Student: The target is a bacterial RNA-binding S4 domain-containing protein: MSGGDGQRLDKWLWHARFARTRTAAQRLIATGSVRVNREKVLSSSRLVRPGDVLTLALGRGVRIVHVLAVAERRSSAEQAALLFSEHVPAGASPPAEFRPHGSADRSGARSAATGDPED

The starting design is a 68-residue minibinder: SPELEALEAEYQRMLRQWKAQQEQRRAARARLSDSPEDRKSLAMYDFILGEYPDLIRELKAKIAALQQ

Folding the sequences together gives this model.
Amino acid sequence: MSGGDGQRLDKWLWHARFARTRTAAQRLIATGSVRVNREKVLSSSRLVRPGDVLTLALGRGVRIVHVLAVAERRSSAEQAALLFSEHVPAGASPPAEFRPHGSADRSGARSAATGDPED
Amino acid sequence: SPELEALEAEYQRMLRQWKAQQEQRRAARARLSDSPEDRKSLAMYDFILGEYPDLIRELKAKIAALQQ
Repeated sequence: MSGGDGQRLDKWLWHARFARTRTAAQRLIATGSVRVNREKVLSSSRLVRPGDVLTLALGRGVRIVHVLAVAERRSSAEQAALLFSEHVPAGASPPAEFRPHGSADRSGARSAATGDPED
Repeated sequence: SPELEALEAEYQRMLRQWKAQQEQRRAARARLSDSPEDRKSLAMYDFILGEYPDLIRELKAKIAALQQ
């Protein structure tokens, strides 16, 4: 059984572009803004795996994110969007001005804080 | 204080989201069948709604700490 299929939470958030830098991801975790499978996590080294559900309370709203994959490196916004899917309430669109760092997907209607193509 | 105002705005946003999710779960329950797909959908709403009590409690504690 592979014991290496998990990825550190701070690295994953950075790869999926929920944070611009790994240090920013570490700060988000340390402030108690991230839960994994209903458990508040304060450790940046907590492993996350495909199938885990993250709750992100980042100030602009609560986001529920399913981990779909882990990546070996931080790649394009399009590649980062493949690492997760997000539960969006029926009939609502994602917050127009909030994005994970890295576009989560190529949604057609948004005015993300657009000037942030990457870190 | 700007910090307190930001936390209070976040608190009100979170309460609105919580209420909206409750309404959406109620509406979904009325529409959905017992199919496996529909049971999975309702379980996701239950997961989401279960997150809010802790998040709200923590945010209120932060606000209270700033009001001293």

How does it sit?

Tutor: Both its helices touch the target. On helix 1, E10, R13 and Q17 follow the target's G59 to V62 stretch, and M14 rests on target V62. Helix 2 lays F47, I48, Y52 and L55 across the target's strand residues V53, V62 and I64, while its E51, D54 and E58 pair with the target's R35, R38 and K40. Every structure and binding outcome here is computed, not measured.

Student: Taking that as the parent sequence, does the binder replacement E10N look worth pursuing?

Tutor: No, it is predicted to bind far worse, with no reliable placement on the target. E10 rests against target G59, and the shorter asparagine may not reach that loop.

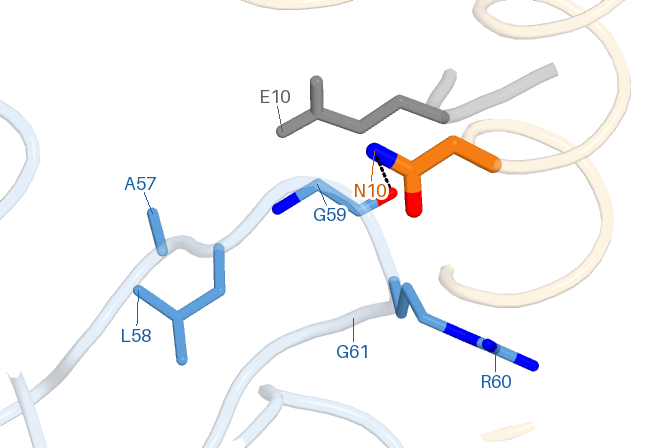
E10N near target A57 to G61, with the old side chain gray, the new one orange and target residues blue. These views use one predicted model apiece and draw its polar contacts as dashes; some don't hold up in repeat predictions, and the text doesn't count them.

Student: Would Q21E/F47W/I48R/D54E be expected to raise or lower binding?

Tutor: Lower it sharply, most likely; no convincing complex emerges. In the parent, Q21 grazes target H87 and P89, F47 lies on target R38 and V53, I48 on target I64 and H87, and D54 pairs with target R35. Extra bulk and charge could disrupt that packing, but no single replacement can be blamed.

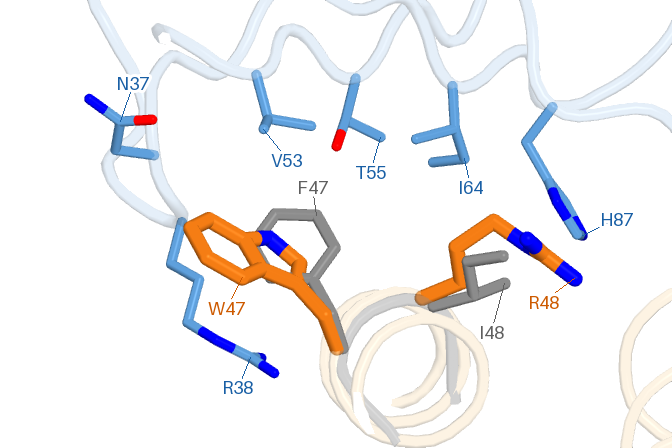
F47W and I48R, laid onto the parent's pose, near target R38, V53, I64 and H87.

Student: Would ordering E10Q be expected to give me a better binder?

Tutor: Yes, the prediction is a better binder, and it becomes the parent sequence. Q10 keeps the contact with target G59 and adds hydrogen bonds to the backbone of target A57 and L58. Glutamine has glutamate's length plus an amide that can donate to backbone carbonyls. Since asparagine also has an amide, reach probably matters too.

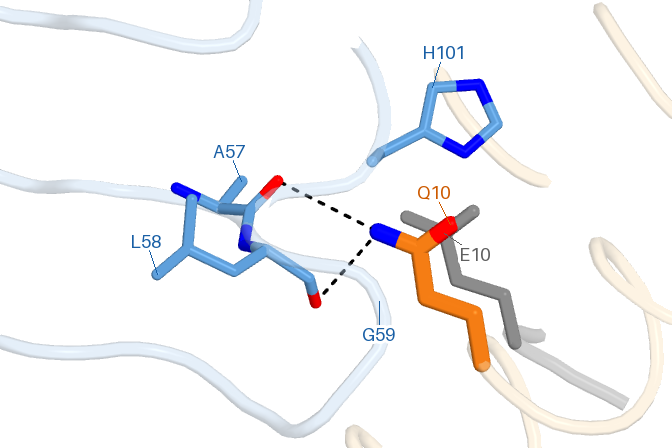
E10Q beside target A57, L58 and G59.

Student: Should I expect E51F to boost binding?

Tutor: No, expect a steep decline, with no dependable docking. E51 forms salt bridges with target R35 and R38 and a hydrogen bond with target T55. Phenylalanine offers neither, and its ring may crowd this polar spot.

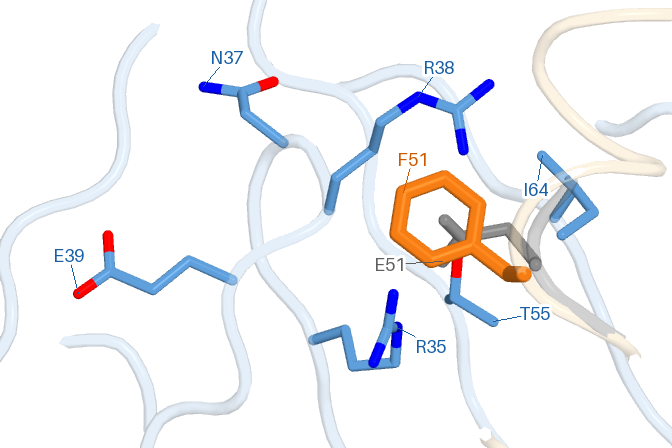
E51F, laid onto the parent's pose, near target R35, R38, T55 and I64.

Student: Suppose I predict that Q24W impairs recognition. True?

Tutor: Not true; predicted recognition stays steady, so Q24 remains. In this parent it touches target A90, whereas tryptophan lies against target P89 and G91. Trading one loop contact for another apparently gains little.

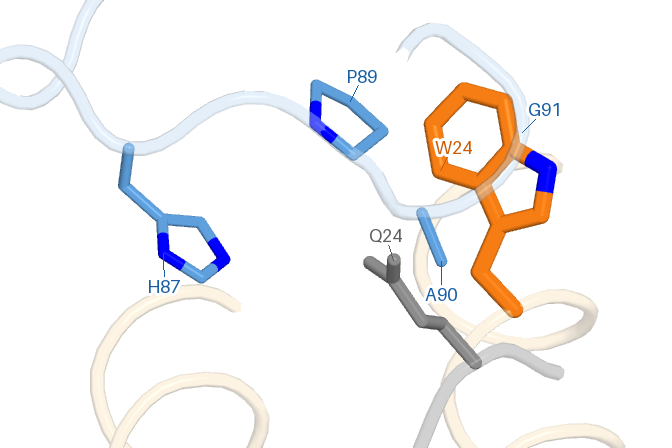
Q24W near target P89, A90 and G91.

Student: Which is modelled to bind more tightly, R13Y or the parent?

Tutor: The parent, by a wide margin; the variant's position is unresolved. R13 hydrogen-bonds to the backbone of target G59 and lies along target R60. A rigid tyrosine probably cannot follow the loop as a long, flexible arginine does.

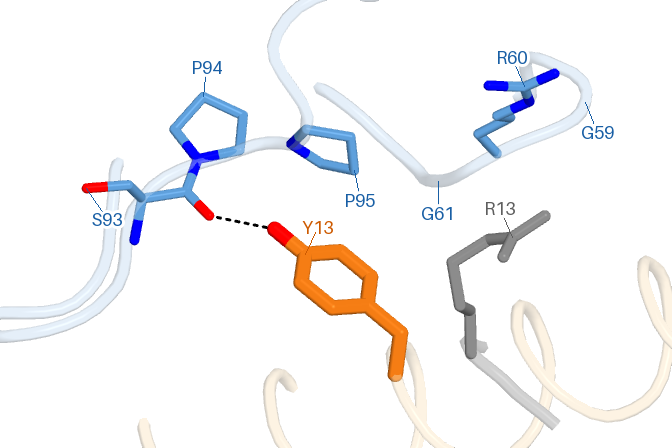
R13Y near target G59, R60 and G61.

Student: Does Y45F look worth pursuing?

Tutor: Not for binding, which is predicted to be unchanged, so Y45 stays. Either ring leans on target H87, suggesting that the hydroxyl contributes little.

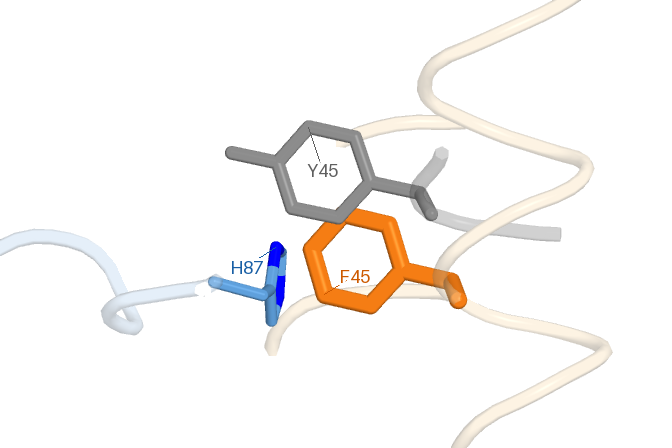
Y45F beside target H87.

Student: Would L55I likely raise or lower binding?

Tutor: Lower it greatly, in the prediction, which finds no trustworthy fit. L55 sits against target V62. Isoleucine is just as hydrophobic but branches nearer the backbone, so shape or its weaker preference for helices may be responsible.

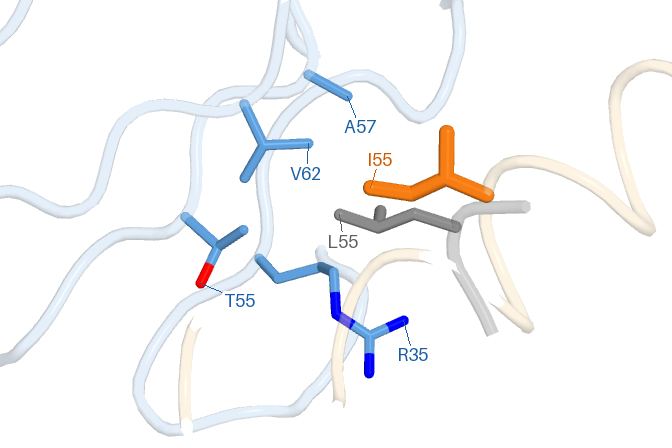
L55I near target R35, T55, A57 and V62.

Student: If I order Y52F, can I expect a better binder?

Tutor: Yes, predicted binding improves, and F52 joins the parent sequence. Both rings touch target V62, while binder Q17 loses its contact with target G61. Shedding a hydroxyl may suit the nonpolar valine surface, though no new contact explains the gain.

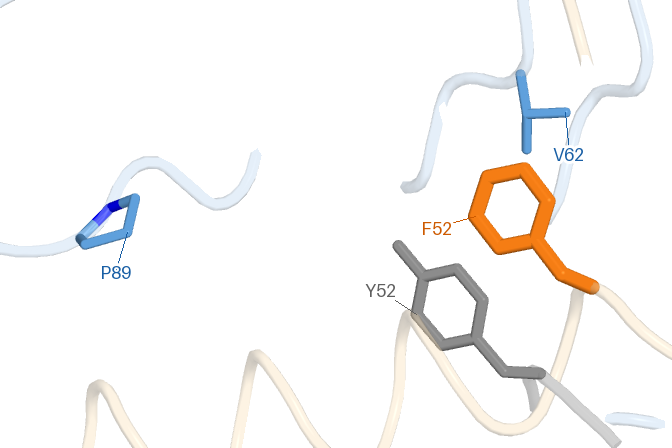
Y52F near target V62 and P89.

Student: Is a boost likely from I48T?

Tutor: Yes, a boost is predicted, and T48 is carried forward. Threonine touches target I64 just as isoleucine does. A smaller branched side chain might fit more comfortably, but the contacts do not settle why.

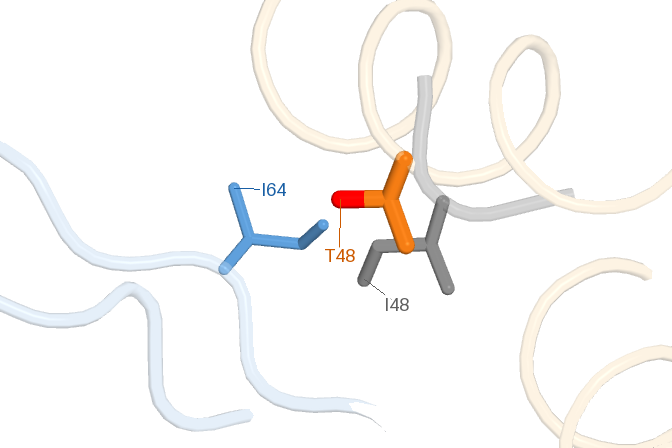
I48T beside target I64.

Student: My claim is that K60R would impair predicted recognition. Is it true?

Tutor: No, computed recognition holds steady, and the parent keeps K60. Neither lysine nor arginine at this helix 2 position makes lasting contact with the target, and the charge is the same.

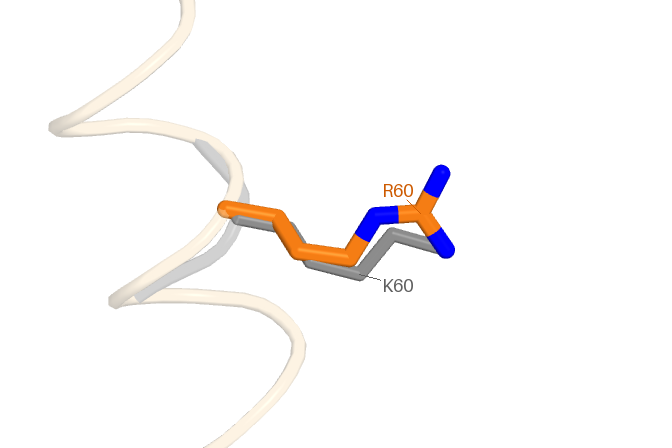
K60R, with no target residue close enough to draw.

Student: Between M44R and the parent, which should bind more tightly?

Tutor: Neither; they are predicted to be equivalent, so M44 stays. Arginine keeps methionine's contact with target H87 and adds a hydrogen bond to its backbone. Binder F47 gains target H87 and binder E51 gains target I64, while binder Y45 shifts from target H87 to A92 and binder Q24 leaves target P89. The gains and losses may cancel.

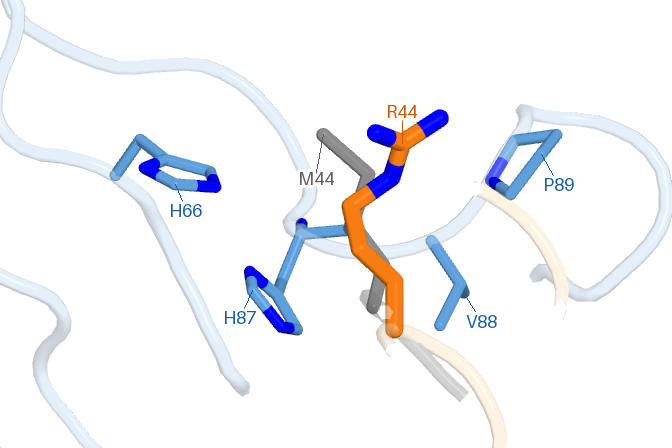
M44R near target H66, H87, V88 and P89.

Student: Do the predictions make Q10E/Q17N/Q24M/T48I worth pursuing?

Tutor: No, predicted binding is far worse, without a credible complex. This round undoes the favorable Q10 and T48, shortens Q17, which hydrogen-bonds to the backbone of target V62, and changes Q24 beside target P89. Weaker backbone bonding is a plausible cause, but the effects cannot be separated.

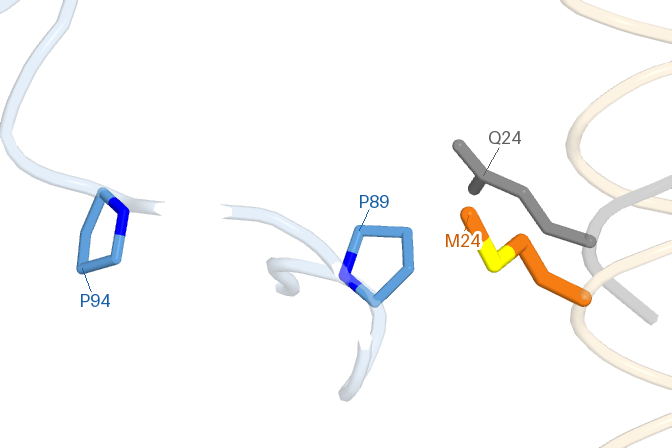
Q24M near target P89 and P94.

Student: Which way would Q10L/Y45K/E51S/L55E be expected to move binding?

Tutor: Far down, most likely, with no settled arrangement. Leucine lacks Q10's amide for the target backbone, lysine removes the ring on target H87, and serine gives up the salt bridges to target R35 and R38. Glutamate puts a charge where L55 touches target R35 and V62. Any of these could contribute.

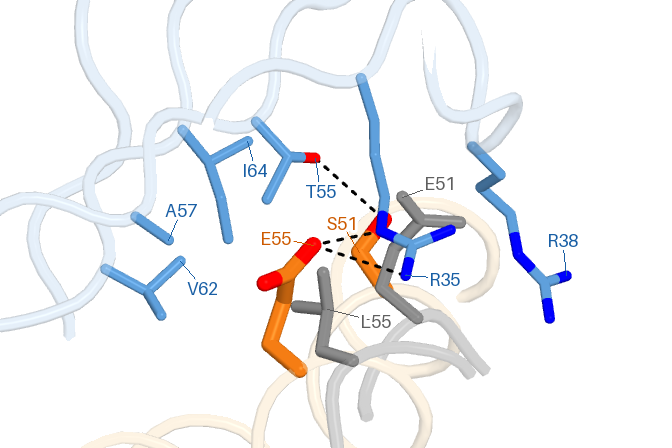
L55E and E51S near target R35, R38, T55 and V62.

Student: Would ordering Q10E/Q17R/T48I/P53A likely get me a better binder?

Tutor: No, a much worse one is predicted, with uncertain docking. Q10 and T48 again revert, and a longer, charged arginine replaces Q17 against target V62. Binder P53 has no regular target contact, though replacing it could alter helix 2. Sharing the reversions with the Q17N combination, this round cannot show what position 17 alone tolerates.

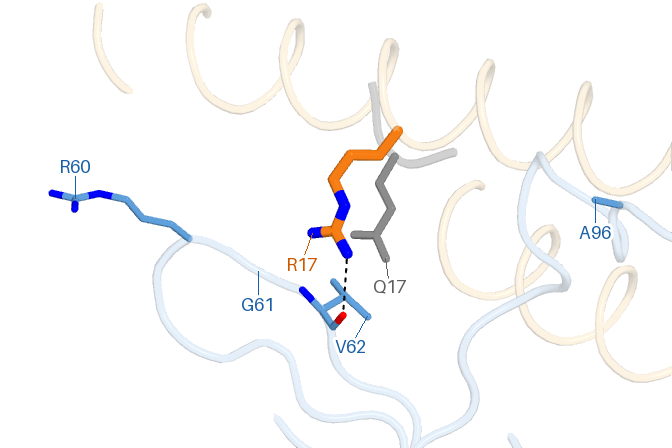
Q17R near target R60, G61 and V62.

Student: Should I expect a boost from A27R/S41M/M44R/L49V?

Tutor: Yes, a boost is likely, and this becomes the parent sequence. Binder positions 27 and 49 have no stable target contact before or after, position 41 goes from brushing target H87 to brushing P89, and R44 keeps target H87. Binder Y45 moves from target H87 to V88, F47 gains target H87, and E51 gains target I64. Binder Q24 leaves target P89, and E58 loses its packing against target K40 but keeps the salt bridge. Helix 2 may settle differently. M44R alone is neutral, so the credit stays with the combination.

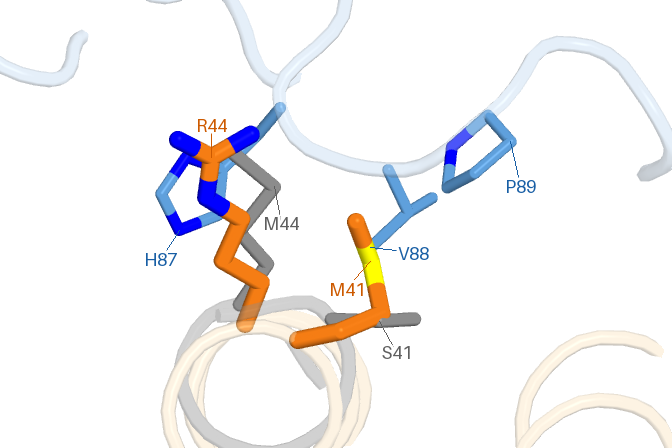
M44R and S41M near target H87, V88 and P89.

Student: Is it true that E51V would impair predicted recognition?

Tutor: True, predicted recognition weakens, so E51 stays. Valine still touches target T55 and I64, but loses the hydrogen bond to T55 and the salt bridges to target R35 and R38. Binder E58 takes over from D54 in pairing with target R35, and binder T48 leaves target I64. Valine fares less badly than phenylalanine does in its round, perhaps by being smaller, but both point to the carboxylate's value.

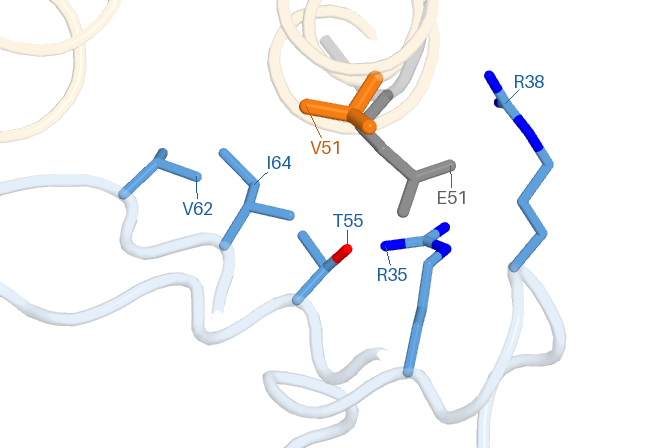
E51V near target R35, R38, T55 and I64.

Student: Compare E58D with the parent: which is predicted to bind more tightly?

Tutor: Neither; they look equivalent, and E58 is retained. Both acids form a salt bridge with target K40, whose flexible side chain can probably accommodate the shorter aspartate.

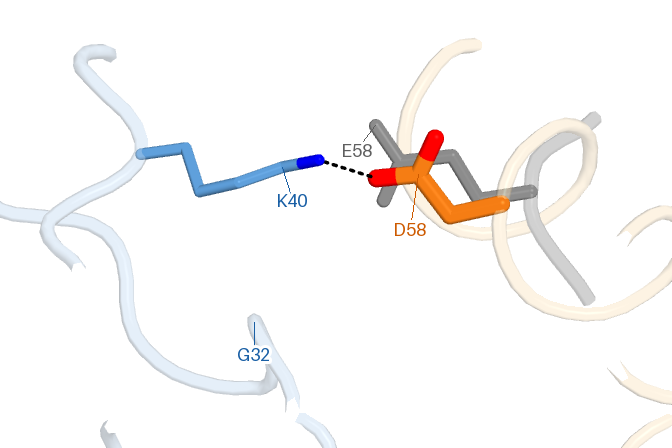
E58D near target G32 and K40.

Student: Which design comes out best overall?

Tutor: The one carrying E10Q/A27R/S41M/M44R/I48T/L49V/Y52F, which has a confidently modelled interface and is predicted to bind far better than the start.

Its sequence is: SPELEALEAQYQRMLRQWKAQQEQRRRARARLSDSPEDRKMLARYDFTVGEFPDLIRELKAKIAALQQ

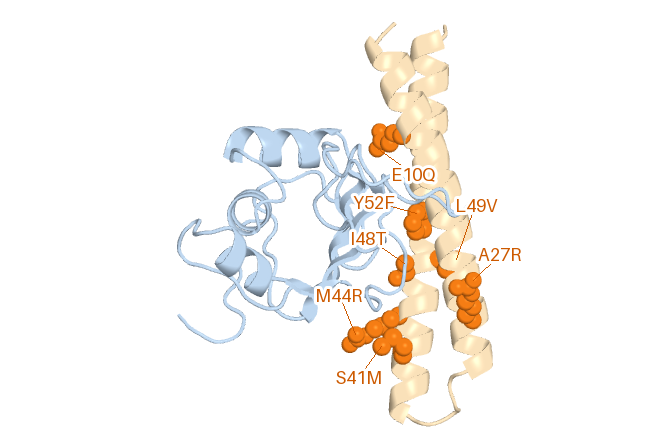
The final complex, with the target pale blue, the binder pale orange and side chains that differ from the start as orange spheres.

Student: What does this target want from a binder?

Tutor: On helix 1, the predictions favor long polar side chains that reach the target's backbone: Q10 to target L58, R13 to target G59 and Q17 to target V62, though Q17 is never varied alone.

They favor close packing over the target's strands, with binder M14, F52 and L55 on target V62, F47 on target V53 and I64, and the small T48 on target I64 and V88. Beside that patch they favor acids, above all binder E51 facing target R35, R38 and T55, supported by D54 at target R35 and either acid at position 58 for target K40.

Binder positions 24, 44, 45 and 60 accept the single replacements tried with little predicted change. The predictions argue against asparagine at binder position 10, tyrosine at 13, a hydrophobic residue in place of E51, and even the modest step from leucine to isoleucine at 55.